A nanobody against Escherichia coli Rof

This site on the Escherichia coli protein Rof mixes acidic side chains with nonpolar ones, across a helix and neighbouring strands. A binder must cover the greasy parts while compensating the polar groups for any water it displaces. All the structures and binding outcomes here come from computation, not experiment.

The target sequence is: MNDTYQPINCDDYDNLELACQHHLMLTLELKDGEKLQAKASDLVSRKNVEYLVVEAAGETRELRLDKITSFSHPEIGTVVVSES

The starting nanobody is: QLQLVESGGGLVQPGGSLRLSCEASGFSSRYGYRAWYRQAPGKQRELVAFIDDPPGIDYADSVKGRFTISRDNAKNTVYLQMNSLRPEDTAIYYCAKIFRAYSGSSYHYWGKGTPVTVSS

Structure prediction before any mutation:
């Protein structure tokens, strides 16, 4: 059970920021096994928990950064998310 | 959405000092490589100072010992303290955030620049 937020690696965070800046359509895999393609739109923080805001099929979702297994796009490559 | 805003430029006499600030907004500048570049008229934009996190700091040879880069992560701000200024330091100073993609590509995101003039 991973309820306590663990900050992710700094370089991984920077690549998510790049994805948001370029509005990249990411291929994402989450720790619960869900796979999705969604446009990266923002990075937000609430009470020291960080989220990736994505858009898919007209729906906005917030994904906790430490619940993302990997993300990829040709501009950035494939990033397997690690703890800081 | 990332915005970089420089401030602190101006006119100063040789031997004087200036402190430039670069505040980042939009996405957090929690991480990544930040830098100061400058461009004098008729010249290419050149790296002046670079700071990473965890800290690695580097300077152009022409400014070593005179300029100091620092950052305040709580304010999303990077500073350039410029001492012992010379006329050849006259340029537009740009701050940058450098994104290094895992694909191997690098992307520079630039502020609009702040002019510095060193003249009697």
């Amino acid at each position: 059970m991973n309820d306590t937020y663990q900050p992710i690696n700094c370089d991984d965070y920077d690549n998510l920021e790049l994805a948001c800046q370029h509005h990249l359509m990411l291929t994402l895999e989450l720790k619960d096994g869900e796979k999705l393609q969604a446009k990266a739109s923002d990075l937000v923080s609430r009470k020291n928990v960080e989220y990736l805001v994505v858009e898919a099929a007209g729906e906005t979702r917030e994904l906790r950064l430490d619940k993302i297994t990997s993300f990829s796009h040709p501009e950035i490559g494939t990033v397997v998310v690690s703890e800081s | 959405q990332l915005q970089l805003v420089e401030s602190g430029g101006g006119l100063v006499q040789p031997g004087g000092s200036l402190r430039l600030s670069c505040e980042a907004s939009g996405f957090s500048s929690r991480y990544g490589y930040r830098a100061w570049y400058r461009q004098a008229p008729g010249k290419q934009r050149e790296l002046v100072a670079f700071i990473d996190d965890p800290p690695g700091i580097d300077y152009a040879d022409s400014v070593k010992g005179r300029f100091t880069i620092s950052r305040d992560n709580a304010k999303n701000t990077v500073y350039l303290q410029m001492n012992s200024l010379r006329p050849e330091d006259t340029a537009i100073y740009y701050c940058a955030k450098i994104f290094r993609a895992y694909s191997g590509s690098s992307y520079h995101y630039w502020g609009k620049g702040t002019p510095v003039t060193v003249s009697s």

Numbering is sequential along each chain and follows no antibody scheme. At the start, the nanobody's CDR1 loop lies along Rof's helix near Tyr13 and Asp14, while CDR3 reaches from that helix to the strand at Rof Ile76. This design is the initial running best.

The first mutant changes Ser103 to Leu in CDR3 and is predicted to bind worse. The serine rests against Rof Ile76, pairs with its backbone and hydrogen-bonds to the backbone of Rof Glu75. With leucine, the complex cannot be modelled reliably. A bulky side chain with no hydroxyl may fit poorly so near the target's main chain.

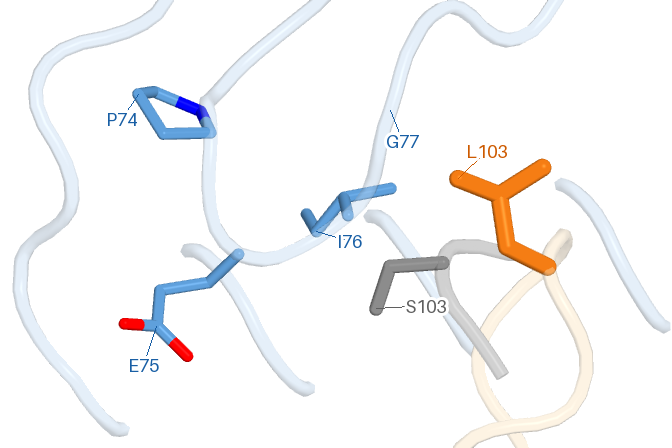
Ser103 to Leu beside Rof Glu75 and Ile76, with the old side chain gray, the new one orange and target residues blue. In every panel, a dashed line is a polar contact in that particular model; the description keeps to bonds found in a majority of the models.

Swapping Tyr33 to His in CDR1 leaves predicted binding about the same. Tyrosine only grazes Rof Asp14, whereas histidine hydrogen-bonds to Rof Asp11. Elsewhere, nanobody Tyr31 gains a hydrogen bond to Rof Glu50, but nanobody Lys97 loses its salt bridge to Rof Glu17. Such gains and losses may cancel, and Tyr33 stays.

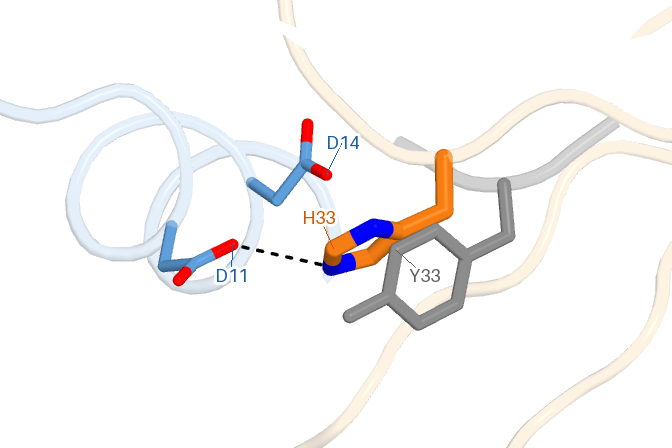
Tyr33 to His, with Rof Asp11 and Asp14.

With Ser103 to Met, the nanobody is predicted to bind worse. There is again no dependable structure to compare with serine's hold on Rof Glu75 and Ile76. Methionine is more flexible than leucine, so the likely trouble is something they share, either their size or the missing hydroxyl.

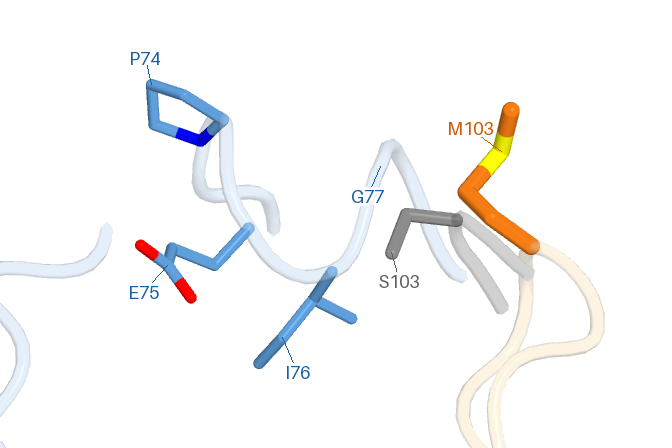
Ser103 to Met, with Rof Pro74 through Gly77.

Tyr31 to Leu, in CDR1, is predicted to bind far better and becomes the running best. The tyrosine lies against Rof Cys10 and Tyr13, yet leucine makes no lasting contact with the target. The gains are among its neighbours: nanobody Ser28, Ser29 and Tyr33 now hydrogen-bond to Rof Glu17, Tyr13 and Asp11, respectively. Removing the ring probably lets the loop settle against the helix, which would mean that a side chain can make good contacts of its own while obstructing better ones.

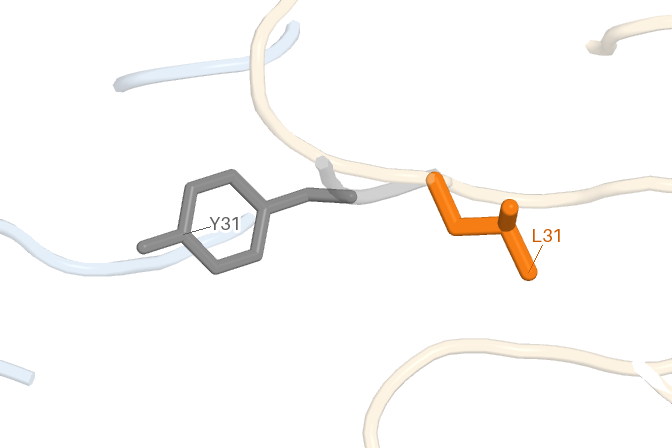
Tyr31 to Leu, with the old binder laid onto the new pose.

Changing Ala101 to Leu in CDR3 gives a mutant predicted to bind far worse, and it is set aside. Alanine sits at the margins of Rof Asn15, Leu18, Glu75 and Ile76, and the larger leucine presses against Rof Leu18. That is a reasonable hydrophobic pairing, but nanobody Lys97 loses its salt bridge to Rof Glu17, and the backbone of framework Leu2 loses its hydrogen bond to Rof Gln21. In this setting, accommodating the leucine may displace the rest of the interface.

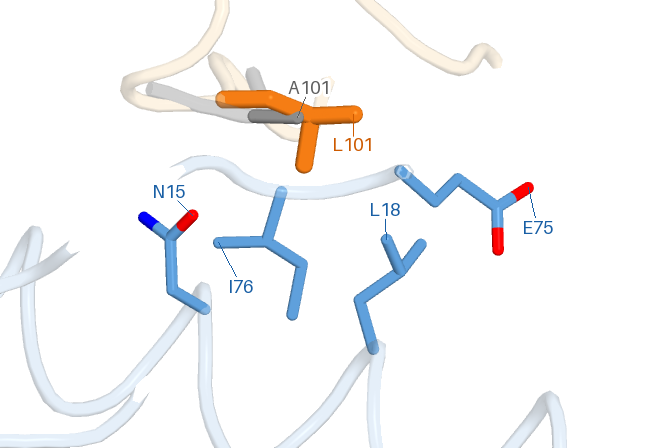
Ala101 to Leu among Rof Asn15, Leu18, Glu75 and Ile76.

The next mutant combines Phe99 to Ala, Ala101 to Leu, Tyr102 to Ala and Ser103 to Thr, all in CDR3. It is predicted to bind better, and all four swaps are carried forward. Losing the ring at 99 gives up packing against Rof Asp14, Glu17 and Leu18. Position 102 surrenders its contacts with Rof Asp11, Asp12, Asn15 and Val79, but the alanine fits against Rof Gly77. Both it and the new threonine preserve the backbone pairing with Rof Ile76.

Nanobody Leu101, so costly alone, now only brushes the target. Perhaps removing the neighbouring rings gives the loop room for it, though this mutant cannot assign credit to any one swap.

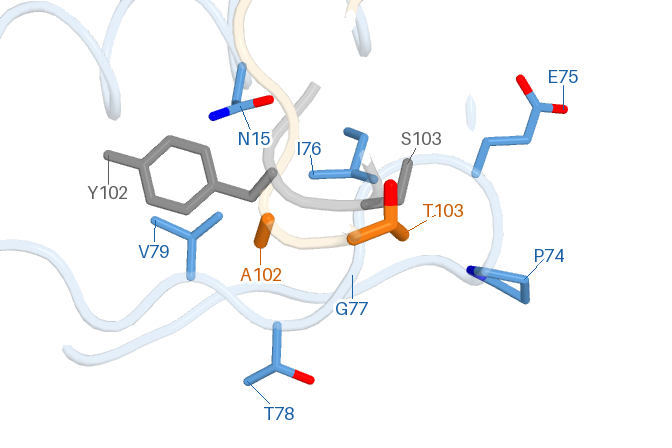
Tyr102 to Ala and Ser103 to Thr, with Rof Asn15 and Pro74 through Val79.

Together, Gly32 to His and Tyr33 to Asn in CDR1, with Ile98 to Asn and Tyr107 to Val in CDR3, yield a mutant predicted to bind far worse. In the running best, Gly32 and Ile98 skim Rof Asp14, Tyr33 hydrogen-bonds to Rof Asp11, and Tyr107 covers Rof Leu18 and His22. The mutant has no trustworthy placement, so crowding at 32 and the loss of either tyrosine are only candidate explanations. None of these swaps is kept.

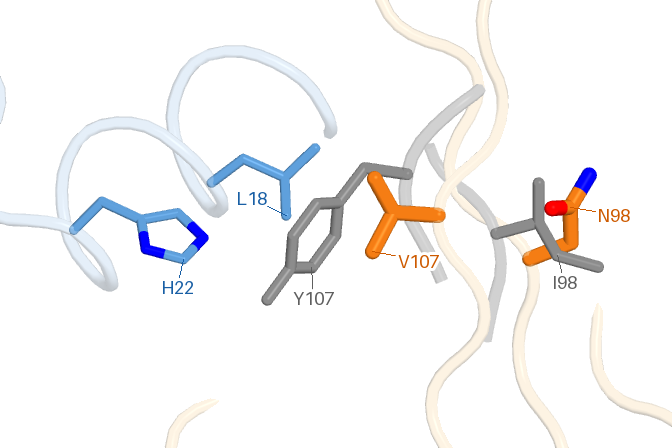
Tyr107 to Val and Ile98 to Asn, with Rof Leu18 and His22.

In CDR2, Pro54 to Asn makes no appreciable difference to predicted binding, so the proline stays. Neither residue engages the target consistently. The adjacent nanobody Asp53 gains contact with Rof Cys10 but also approaches Rof Asp14, where repulsion between like charges could offset the benefit.

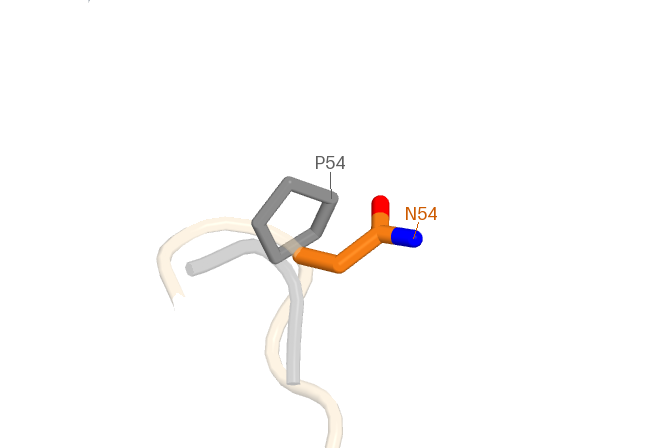
Pro54 to Asn in the nanobody.

Returning Thr103 to Ser gives a mutant predicted to bind slightly worse, and threonine is retained. Both residues pair with the backbone of Rof Ile76, but in this loop serine loses the packing against that residue, even as nanobody Leu101 and Ala102 gain contacts. Threonine's extra methyl group plausibly adds a little nonpolar contact while keeping the side chain compact and polar, unlike leucine or methionine.

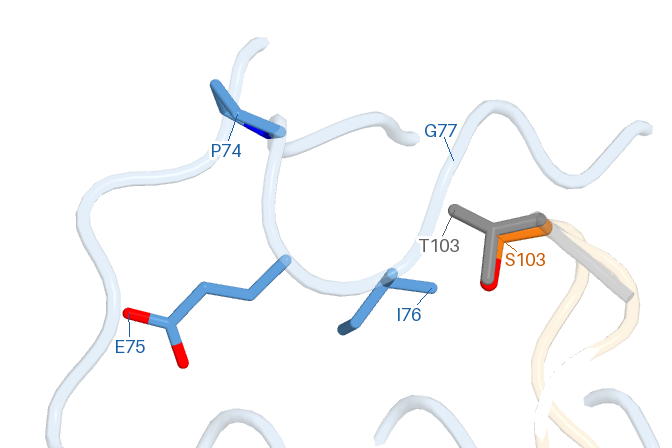
Thr103 to Ser, with Rof Pro74 through Gly77.

With Tyr33 to Arg, the nanobody is predicted to bind better, making this the running best. Tyrosine leans on Rof Asp11 and hydrogen-bonds to it, whereas arginine forms salt bridges with both Rof Asp11 and Asp14. These carboxylates lie about a helical turn apart, a spacing that suits a long side chain with a broad, positive tip. Histidine is shorter and mostly neutral, which may be why it brought no gain earlier. Nanobody Ser28 and Ser29 also pick up hydrogen bonds to the helix.

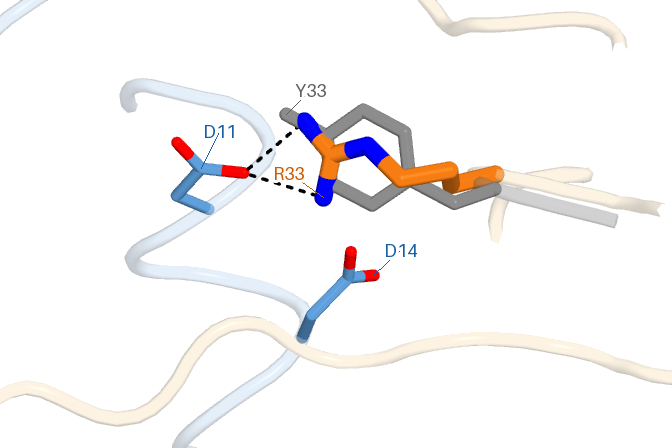
Tyr33 to Arg, with Rof Asp11 and Asp14.

Leu101 to Asn is predicted to bind far worse and is dropped. Where leucine makes only glancing contact, asparagine hydrogen-bonds to the backbone of Rof Glu75 and rests on Rof Ile76, so the local contacts do not explain the result. The cost may lie in CDR1, where Phe27 and Ser29 lose contacts with Rof Glu17 and Ser28 loses its bond to Rof Tyr13, although other hydrogen bonds form.

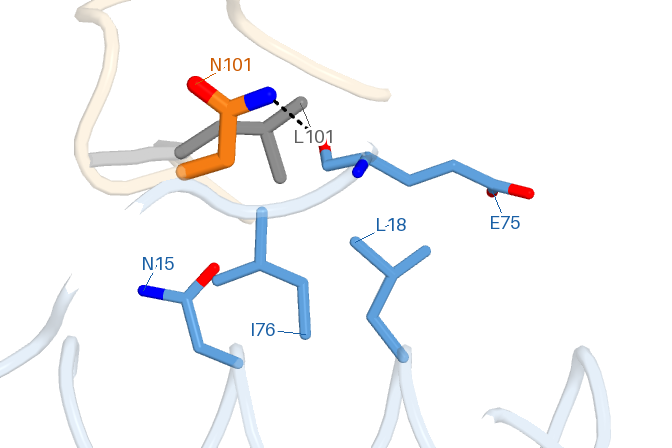
Leu101 to Asn among Rof Asn15, Leu18, Glu75 and Ile76.

Swapping Phe27 to Thr in CDR1 leaves predicted binding essentially unchanged. The ring spreads over Rof Glu17, Cys20, Gln21 and Asp42. Threonine concentrates on Rof Asp42, adding a hydrogen bond, while nanobody Leu2 moves against Rof Gln21. A small polar contact apparently substitutes for broad packing here, but without an advantage, so Phe27 stays.

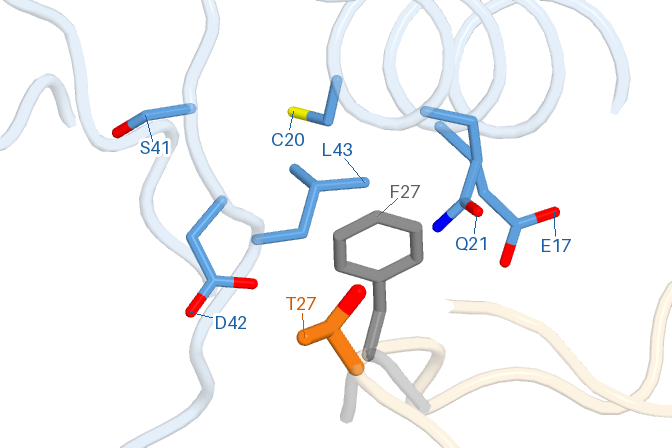
Phe27 to Thr, with Rof Glu17, Cys20, Gln21 and Asp42.

A mutant carrying Ser29 to Glu, Arg30 to Tyr and Arg33 to Asn in CDR1, plus Tyr109 to Arg in CDR3, is predicted to bind far worse and is not kept. It cannot be placed with confidence, but the old contacts suggest a charge problem. Nanobody Arg30 pairs with Rof Glu50, and nanobody Arg33 with Rof Asp11 and Asp14. Both positive charges disappear, while a negative one replaces the serine bonded to Rof Glu17. The ring covering Rof Leu18 and Gln21 goes too, so the blame cannot be apportioned.

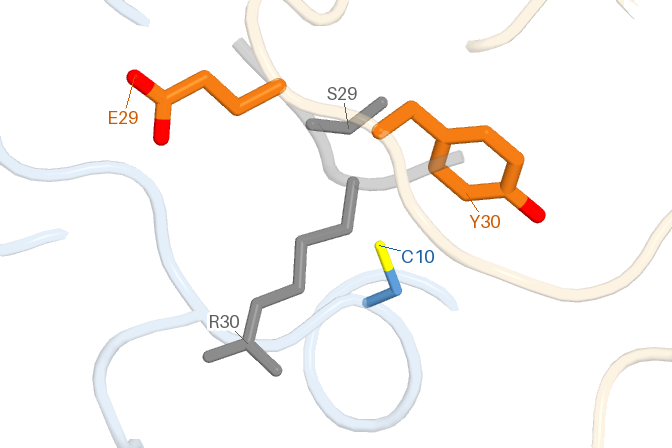
Arg30 to Tyr and Ser29 to Glu, with Rof Cys10 and the old binder laid onto the new pose.

Ser29 to Lys is predicted to bind about as well as the running best, which stays as it is. Serine hydrogen-bonds to Rof Glu17, but lysine forms no salt bridge there and instead bonds to Rof Tyr13 through its backbone. Nanobody Ser28 makes the opposite exchange of partners. Added positive charge seems to offer little unless it meets a carboxylate.

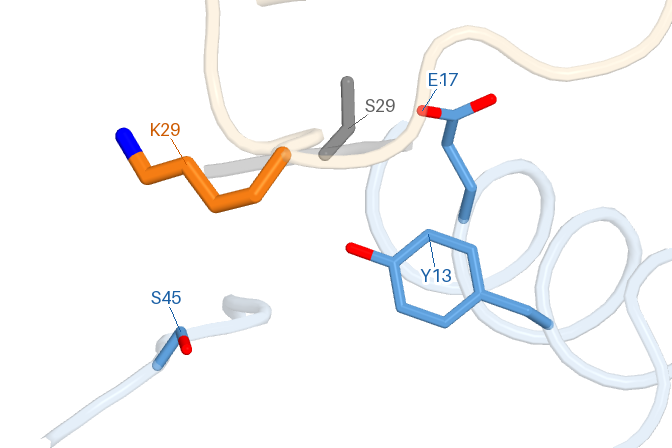
Ser29 to Lys, with Rof Tyr13, Glu17 and Ser45.

The best design of the series therefore carries Tyr31 to Leu, Tyr33 to Arg, Phe99 to Ala, Ala101 to Leu, Tyr102 to Ala and Ser103 to Thr. It is predicted to bind far better than the start, with a confidently modelled interface.

Its sequence is: QLQLVESGGGLVQPGGSLRLSCEASGFSSRLGRRAWYRQAPGKQRELVAFIDDPPGIDYADSVKGRFTISRDNAKNTVYLQMNSLRPEDTAIYYCAKIARLATGSSYHYWGKGTPVTVSS

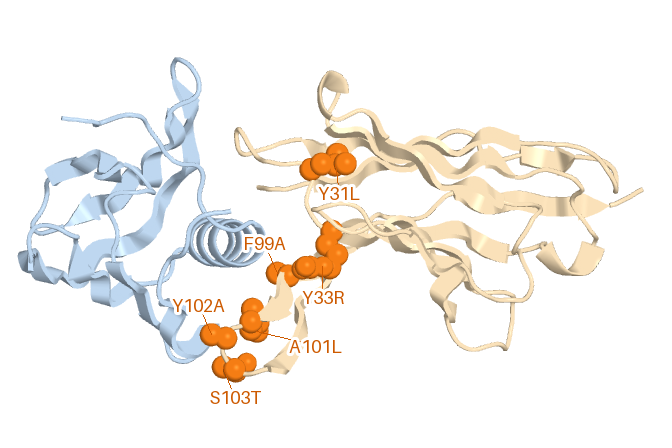
The whole final complex, with Rof pale blue, the nanobody pale orange and side chains that differ from the start as orange spheres.

Against Rof, the predictions favor positive charges placed directly against the acidic residues: nanobody Arg33 at Rof Asp11 and Asp14, with Arg30 at Rof Glu50 and Lys97 at Rof Glu17. Nanobody Tyr107 and Tyr109 cover the helix around Rof Leu18, though of all these positions only 33 is tested alone. Nanobody positions 102 and 103 pair with the backbone of Rof Ile76. Alanine suffices at 102 in the remodelled loop, while 103 prefers a small hydroxyl-bearing residue, with threonine slightly ahead of serine.

Elsewhere on the nanobody, the predictions favor leucine over tyrosine at 31, and support leucine at 101 only alongside the other CDR3 swaps. Positions 27, 29 and 54 tolerate the alternatives tried. The changes to avoid are large nonpolar side chains at 103, asparagine at 101, and combinations that strip away the CDR1 arginines or the tyrosines at 107 and 109.